The target is a bacterial glycosyl transferase 2 family protein, possibly a single domain of it: MNQPFFSIVIPTYNRPDRLKNCLQSISNLDYPRDRFEVIIIDDGSSMSLEPIVTPFHQQIEITFITQANAGPASARNTGAAKARGKFIVFTDDDCQPKPNWLNSLETQFTRTPKSLLGGKTLNRSERIICIQPPVNY

The starting design is a 65-residue minibinder: MKLKPDFSDKDDKMTVRLKAGEFSVTVIMPADAELFVPNVDDKENLNLLIQTKDGVLALRIDLKQ

Backbone model:
Amino acid sequence: MNQPFFSIVIPTYNRPDRLKNCLQSISNLDYPRDRFEVIIIDDGSSMSLEPIVTPFHQQIEITFITQANAGPASARNTGAAKARGKFIVFTDDDCQPKPNWLNSLETQFTRTPKSLLGGKTLNRSERIICIQPPVNY
Amino acid sequence: MKLKPDFSDKDDKMTVRLKAGEFSVTVIMPADAELFVPNVDDKENLNLLIQTKDGVLALRIDLKQ
Repeated sequence: MNQPFFSIVIPTYNRPDRLKNCLQSISNLDYPRDRFEVIIIDDGSSMSLEPIVTPFHQQIEITFITQANAGPASARNTGAAKARGKFIVFTDDDCQPKPNWLNSLETQFTRTPKSLLGGKTLNRSERIICIQPPVNY
Repeated sequence: MKLKPDFSDKDDKMTVRLKAGEFSVTVIMPADAELFVPNVDDKENLNLLIQTKDGVLALRIDLKQ
């Protein structure tokens, strides 16, 4: 596979049934198979997750990585380092996307992005942004 | 260039530091958010898309001074 458009990074830990349902939903996406890859990071589950993942290799380009348990942030960092896509999607193992999920994401990225912040960094070139739900009256 | 996201665990929040050129941006979002980032660095802009249960937020962070 040349460079995919999306790399979907999925940390997972001790949830084989959740992972299976997630991968089943991903296998049903309408998005072209050669335009995305899936990177699964098993964060030290107490059982082997390979049997869950193996059947999906025929349908999806999957990279499966096992690491000693270190938390979801560590697993996300591991997946980000392996991602080859033009864009990286960070989701989790209880995701059940609808078939048009990646098509909708691609459309939103190709529409005009909304600028939330313009201009200068705060002191010492560091800025912190906290995301809140939009609430307007 | 490859953007290097750096996630950290902070209670029930998803926290990521994104380095872009000489700037560092830390984004804190609900733990159940889905984060969509470019894997390549644009020296003028950092474009993010964050999906939560309440909707989609598109962020464009201007890296020029």

The site spans the target's helices around Arg76 and Phe109, its strands Phe87–Phe90 and Glu126–Cys130, and nearby loops. Residues numbered above 65 belong to the target, and lower ones to the binder unless stated. Every structure and binding effect here is computed, not measured. Each candidate is made from and compared with the parent, the best design so far.

## Candidate 1: positions 22 and 36

Glu22 grazes Ser125, while Phe36 packs against Val89, Leu105 and Phe109. What do Glu22→Gln and Phe36→Arg do?

They are predicted to impair binding severely, leaving no reliable pose. Putting a charge into that hydrophobic patch is the likelier cause.

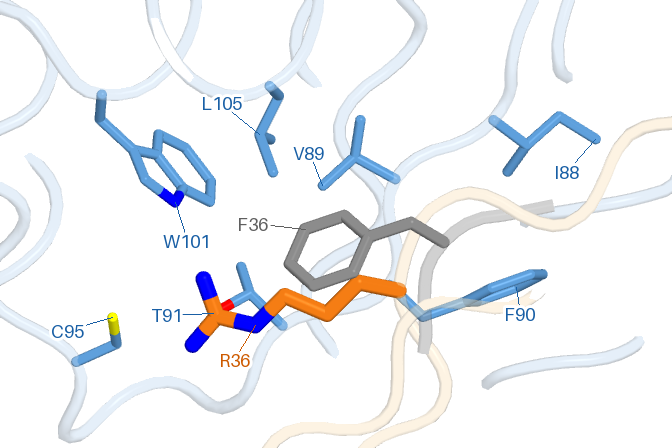
Phe36→Arg near Val89 and Leu105, with the old side chain gray, the new one orange and target residues blue. In every panel, a dashed line is a polar contact in that particular model; some don't hold up in repeat predictions, and the text doesn't count them.

## Candidate 2: positions 7 and 58

Phe7 lies against Ala73, Arg76, Asn77 and Phe90, and Ala58 brushes Lys114. Is there room for Phe7→Tyr and Ala58→Lys?

The pair is computed to be very unfavorable, with no dependable placement. The hydroxyl may crowd a snug site, or Lys58 may repel Lys114.

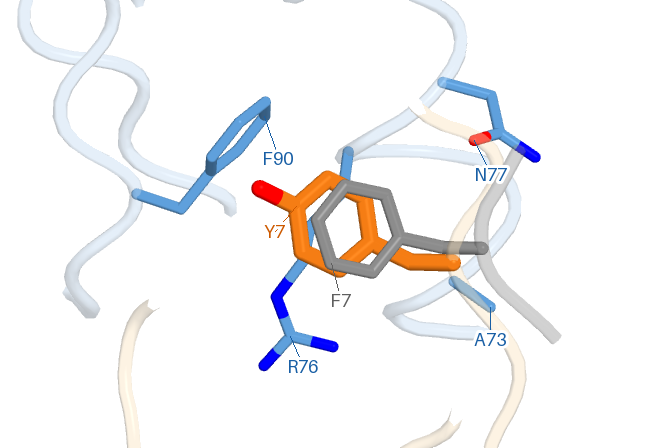
Phe7→Tyr, overlaid on the parent's pose, beside Arg76 and Phe90.

## Candidate 3: positions 24, 35, 37 and 61

Ser24 pairs through its backbone with Ser125 and Arg127, Leu35 with Phe90, and Val37 with Ile88; Ile61 touches Ile129. How do Ser24→Trp, Leu35→Ile, Val37→Ser and Ile61→Val fare?

They are predicted to be very harmful, and the pose becomes uncertain. Strand pairing may suffer, but no single substitution can be blamed.

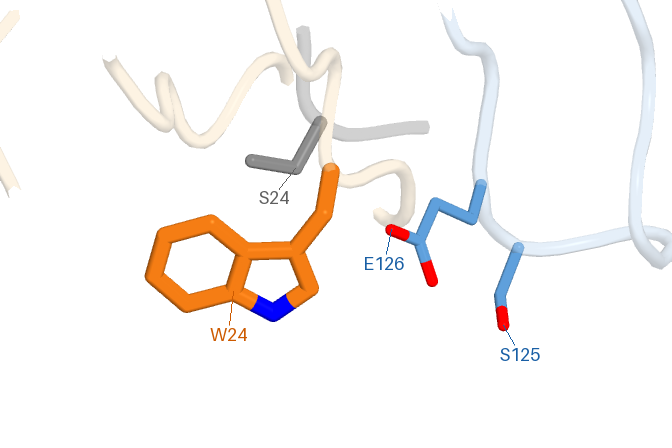
Ser24→Trp beside Ser125 and Glu126.

## Candidate 4: positions 9 and 49

Asp9 touches Pro72 and hydrogen-bonds to Ala73's backbone, while Leu49 rests on Gln108 and Phe109. What follows from Asp9→Ser and Leu49→Pro?

Predicted binding is badly impaired, and no convincing complex emerges. Proline lacks a backbone NH and may disrupt the binder's strand.

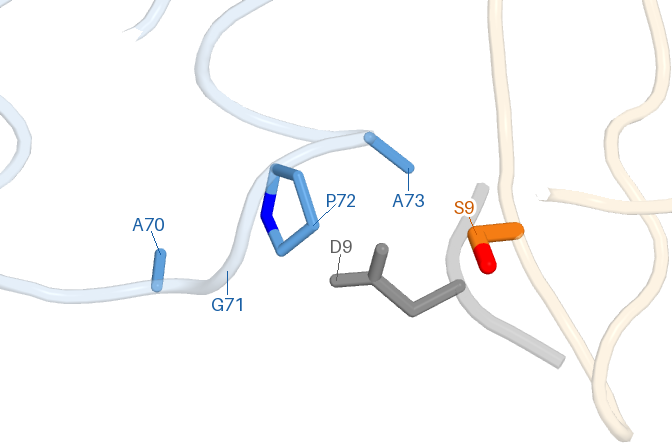
Asp9→Ser near Pro72 and Ala73.

## Candidate 5: position 51

Gln51 only skims Trp101. Does Gln51→Glu matter?

It is predicted to be harmless, with no gain either. Glu51 grazes Trp101 and Leu105, probably too lightly for its charge to count. The parent stays.

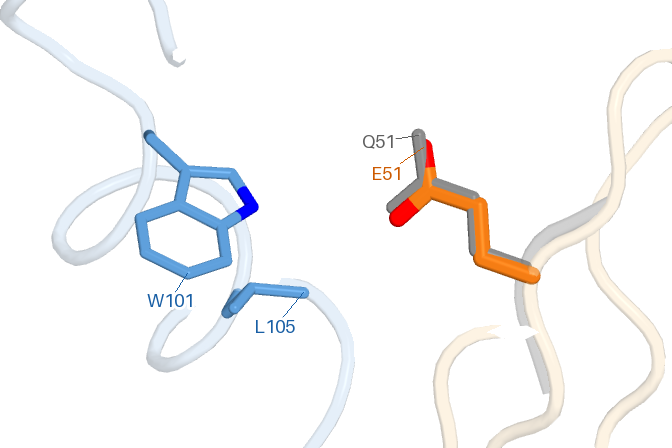
Gln51→Glu near Trp101 and Leu105.

## Candidate 6: positions 2 and 28

Lys2 hydrogen-bonds to the backbone of Ala81 and Ala83. Ile28 pairs with Ile129 and Ile131 and touches Cys130. What about Lys2→Tyr with Ile28→Val?

The computed effect is neutral, so neither is kept. Tyr2 loses those bonds and just reaches the target's Gln3, while Leu57 picks up Leu117. Val28, also β-branched and suited to a strand, preserves isoleucine's contacts.

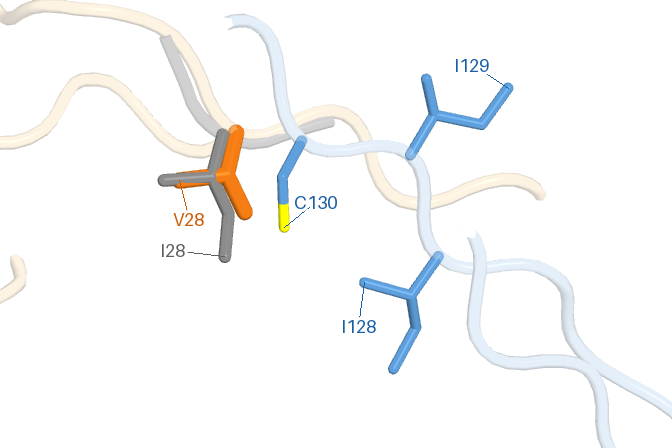
Ile28→Val beside Ile129 and Cys130.

## Candidate 7: positions 7 and 60

Phe7 sits between the Arg76 helix and Phe90, and Arg60 pairs with Lys114's backbone. Can they become Phe7→Ile and Arg60→Phe?

This is computed to be highly unfavorable, without a trustworthy pose. Isoleucine may not replace a flat ring, though position 60 could also be responsible.

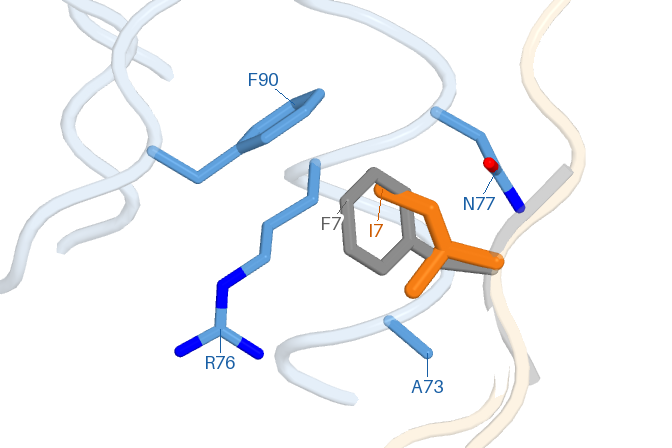
Phe7→Ile among Ala73, Arg76, Asn77 and Phe90.

## Candidate 8: positions 34, 35, 50 and 62

Glu34 hydrogen-bonds to Thr91, Leu35 pairs with Phe90, Ile50 touches Ile131, and Asp62 has no steady partner. What comes of Glu34→Ile, Leu35→Gly, Ile50→Leu and Asp62→Ile?

Predicted binding is about unchanged, and the parent stands. Phe36 leaves its hydrophobic patch and takes over the pairing with Phe90, while Val37 reaches Val89 and Ile62 meets Leu117. Gains and losses seem to cancel.

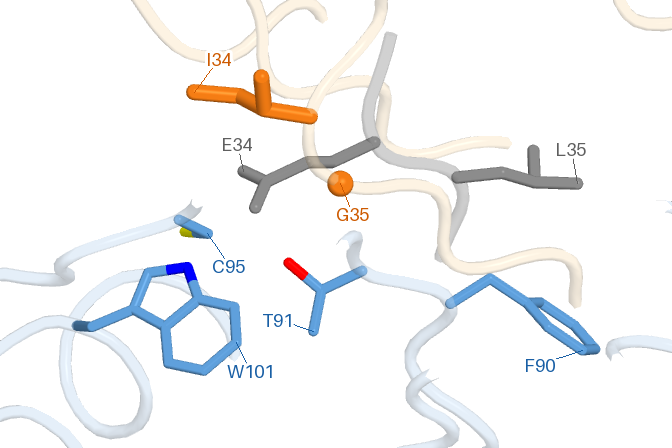
Glu34→Ile and Leu35→Gly near Phe90 and Thr91.

## Candidate 9: position 36

Phe36 covers Val89, Leu105 and Phe109. How does Phe36→Met compare?

It is predicted to improve binding greatly, and this becomes the parent. Met36 keeps those partners and adds Phe87 and the target's Phe6, while Asn47 gains Phe109. A flexible nonpolar chain probably fits the patch better than a rigid ring or charged arginine.

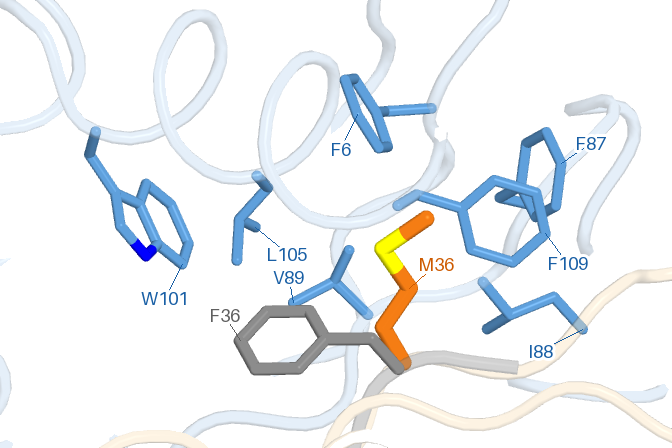
Phe36→Met among Phe87, Val89, Leu105 and Phe109.

## Candidate 10: positions 7 and 60

Phe7 still contacts the helix and Phe90, and Arg60 now pairs with Leu116. What happens with Phe7→Ser and Arg60→Asn?

The prediction is very harmful, with no settled pose. Serine would leave the ring's space empty, although Phe7 has never been changed alone.

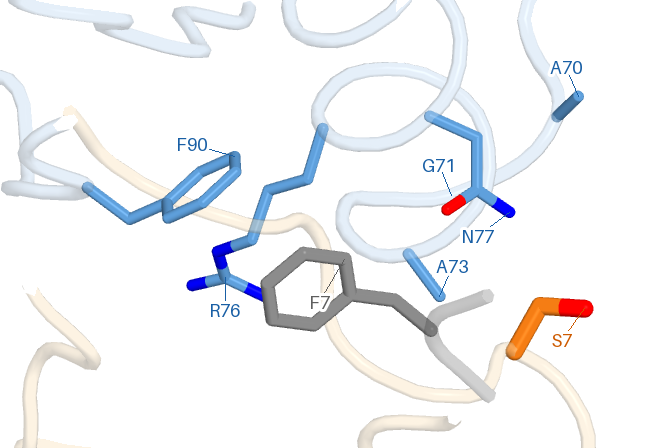
Phe7→Ser, overlaid on the parent's pose, near Arg76 and Phe90.

## Candidate 11: positions 5 and 12

Pro5 packs on Ala80 and Phe90, whereas Asp12 makes no lasting contact. What do Pro5→Val and Asp12→Gly bring?

They are predicted to be helpful, and both carry forward. Val5 retains only Ala80 and Gly12 stays clear of the target, but Lys2 packs on Ala81 and Asp9 forms a salt bridge with Arg76. Either substitution might let this segment settle differently.

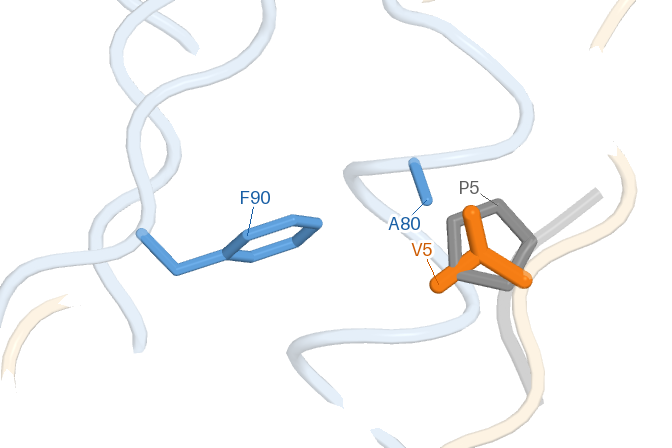
Pro5→Val beside Ala80 and Phe90.

## Candidate 12: positions 14, 30, 59 and 62

Met14 rests on Arg76, and Pro30 on Ile131 and Pro133. Leu59 lightly touches the region around Leu116 and Ile129, and Asp62 grazes Arg127. How do Met14→Lys, Pro30→Gly, Leu59→Met and Asp62→Tyr fare?

The set is computed to be strongly unfavorable. Met59 packs on Leu116, Ile129 and Ile131, but the pose shifts, Lys2 loses its hold and Lys14 leaves Arg76. Charge repulsion at position 14 may contribute.

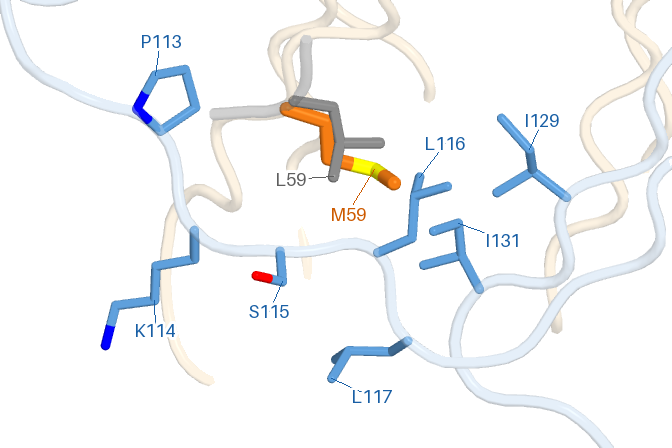
Leu59→Met near Leu116, Ile129 and Ile131.

## Candidate 13: position 39

Asn39 hydrogen-bonds to the backbone of Ala83, Gly85 and Lys86, and packs on Lys86 and Ile88. Does Asn39→Arg suit this loop?

It is predicted to impair binding. Arg39 trades Ala83 for Arg84, and Lys2 loses its contacts with Ala80, Ala81 and Ala83. The longer, positive side chain may displace the lysine.

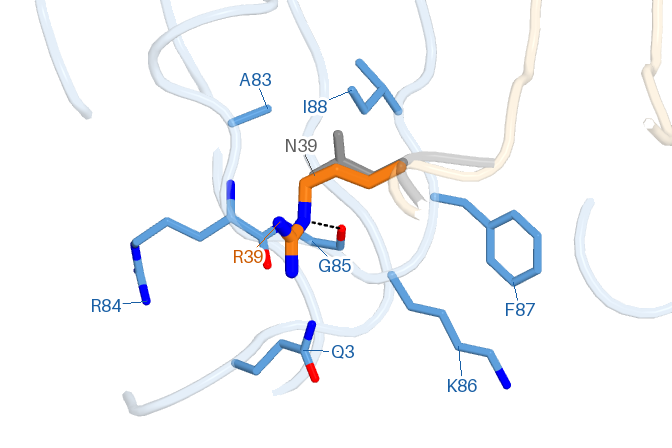
Asn39→Arg beside Ala83, Arg84, Gly85 and Lys86.

## Candidate 14: positions 9 and 39

Asp9 bridges to Arg76, and Asn39 holds the Ala83–Lys86 loop. What if Asp9→Glu and Asn39→Gln lengthen both?

The result is computed to be very unfavorable, with no credible pose. The chemistry is conserved, so reach may matter at one or both positions.

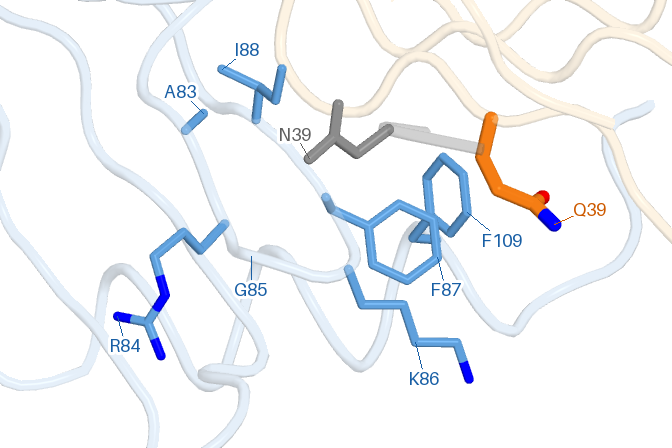
Asn39→Gln, overlaid on the parent's pose, along Ala83–Lys86.

## Candidate 15: positions 22, 28, 49 and 58

Glu22 brushes Ser125, Ile28 touches Cys130, Leu49 lies on Gln108 and Phe109, and Ala58 meets Pro113. What do Glu22→Lys, Ile28→Ser, Leu49→Gln and Ala58→Val do?

Together they are predicted to be severely harmful, and the binder is not reliably placed. Polar residues at 28 and 49 may sacrifice hydrophobic packing.

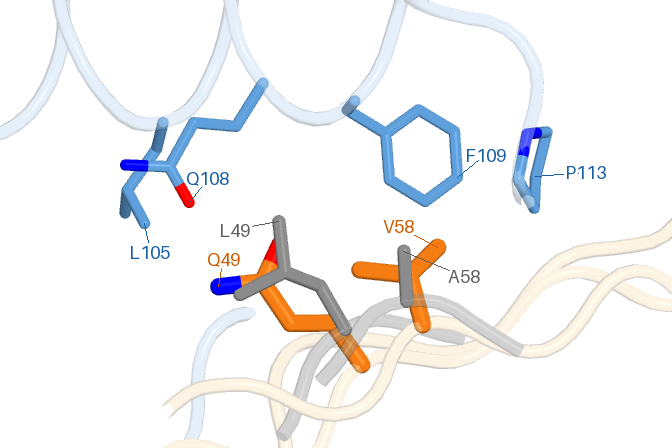
Ala58→Val and Leu49→Gln, overlaid on the parent's pose, near Gln108, Phe109 and Pro113.

## Candidate 16: position 58

Ala58 packs against Pro113. What does Ala58→Leu do alone?

It is predicted to impair binding sharply, leaving the pose unresolved. In this parent's arrangement, leucine may lack room.

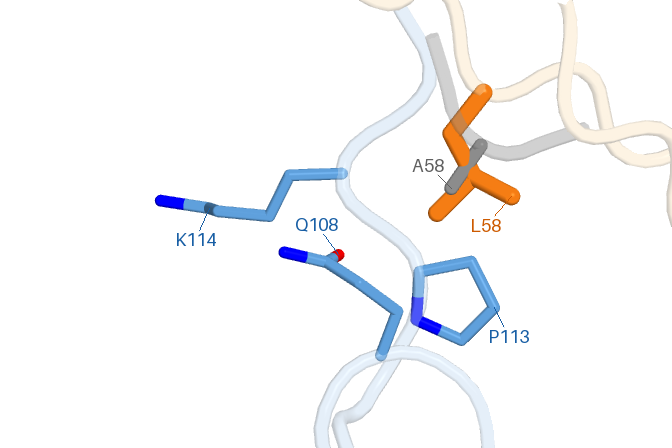
Ala58→Leu near Pro113 and Lys114.

## Candidate 17: position 24

Ser24 pairs through its backbone with Ser125 and Arg127. Does its side chain matter, as in Ser24→Ile?

The substitution is computed to be highly unfavorable, with no firm pose. Backbone contacts do not explain this, though the earlier tryptophan result is also consistent with bulk being unwelcome.

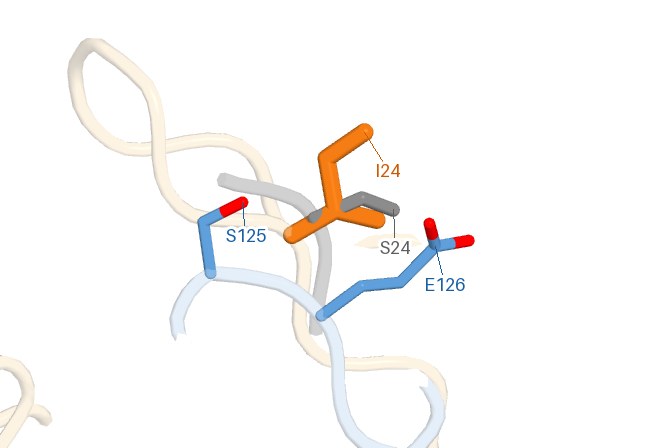
Ser24→Ile beside Ser125 and Glu126.

## Candidate 18: positions 34, 38, 57 and 58

Glu34 hydrogen-bonds to Thr91, Pro38 packs on Phe87, Leu57 grazes Ile131, and Ala58 touches Pro113. How do Glu34→Lys, Pro38→Ala, Leu57→Glu and Ala58→Leu work together?

They are predicted to improve binding, and all are kept. Lys34 forms a salt bridge with Asp92, and Glu57 with Lys114. Leu58 packs on Phe109 and Pro113 and pairs with Lys114's backbone.

Ala38, with the NH that proline lacked, pairs with Ile88. The strand slips by one residue, so Met36 pairs with Phe90 and Val37 faces the hydrophobic patch. This rearrangement may make room for the leucine that was predicted to be harmful alone, but no substitution can be credited individually.

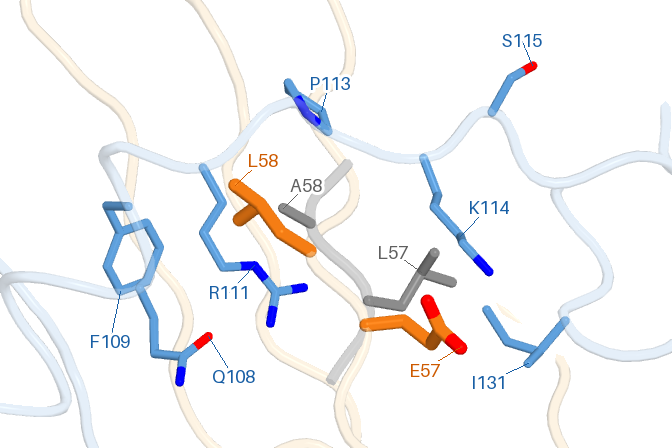
Ala58→Leu and Leu57→Glu near Phe109, Pro113 and Lys114.

## The resulting design

Candidate 18 is the best overall, with a confidently modelled interface and far better predicted binding than the start: MKLKVDFSDKDGKMTVRLKAGEFSVTVIMPADAKLMVANVDDKENLNLLIQTKDGVELLRIDLKQ

It carries Pro5→Val, Asp12→Gly, Glu34→Lys, Phe36→Met, Pro38→Ala, Leu57→Glu and Ala58→Leu.

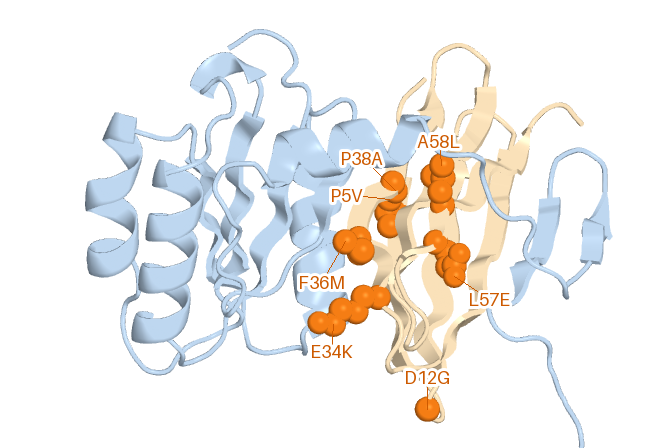
The final complex, with the target pale blue, the binder pale orange and side chains that differ from the start as orange spheres.

## What this target wants

The predictions favor backbone pairing along two target stretches: binder residues 24–28 with Ser125–Ile131, and 36–39 with Lys86–Phe90. They also favor nonpolar cover for Phe87, Val89, Leu105 and Phe109, supplied by Met36 before the strand slips and Val37 afterwards. The best design keeps Phe7's ring against Arg76 and Phe90, small Ser24, short polar Asn39, and hydrophobic residues at 28 and 49. Around these, Lys34 and Glu57 complement the charges of Asp92 and Lys114.

The predictions argue against bulk at 24, longer side chains at 39, and enlarging 58 without accompanying changes. Replacing Phe7, putting a charge at 36, or placing proline or glutamine at 49 also looks risky, though these were only tested alongside other substitutions.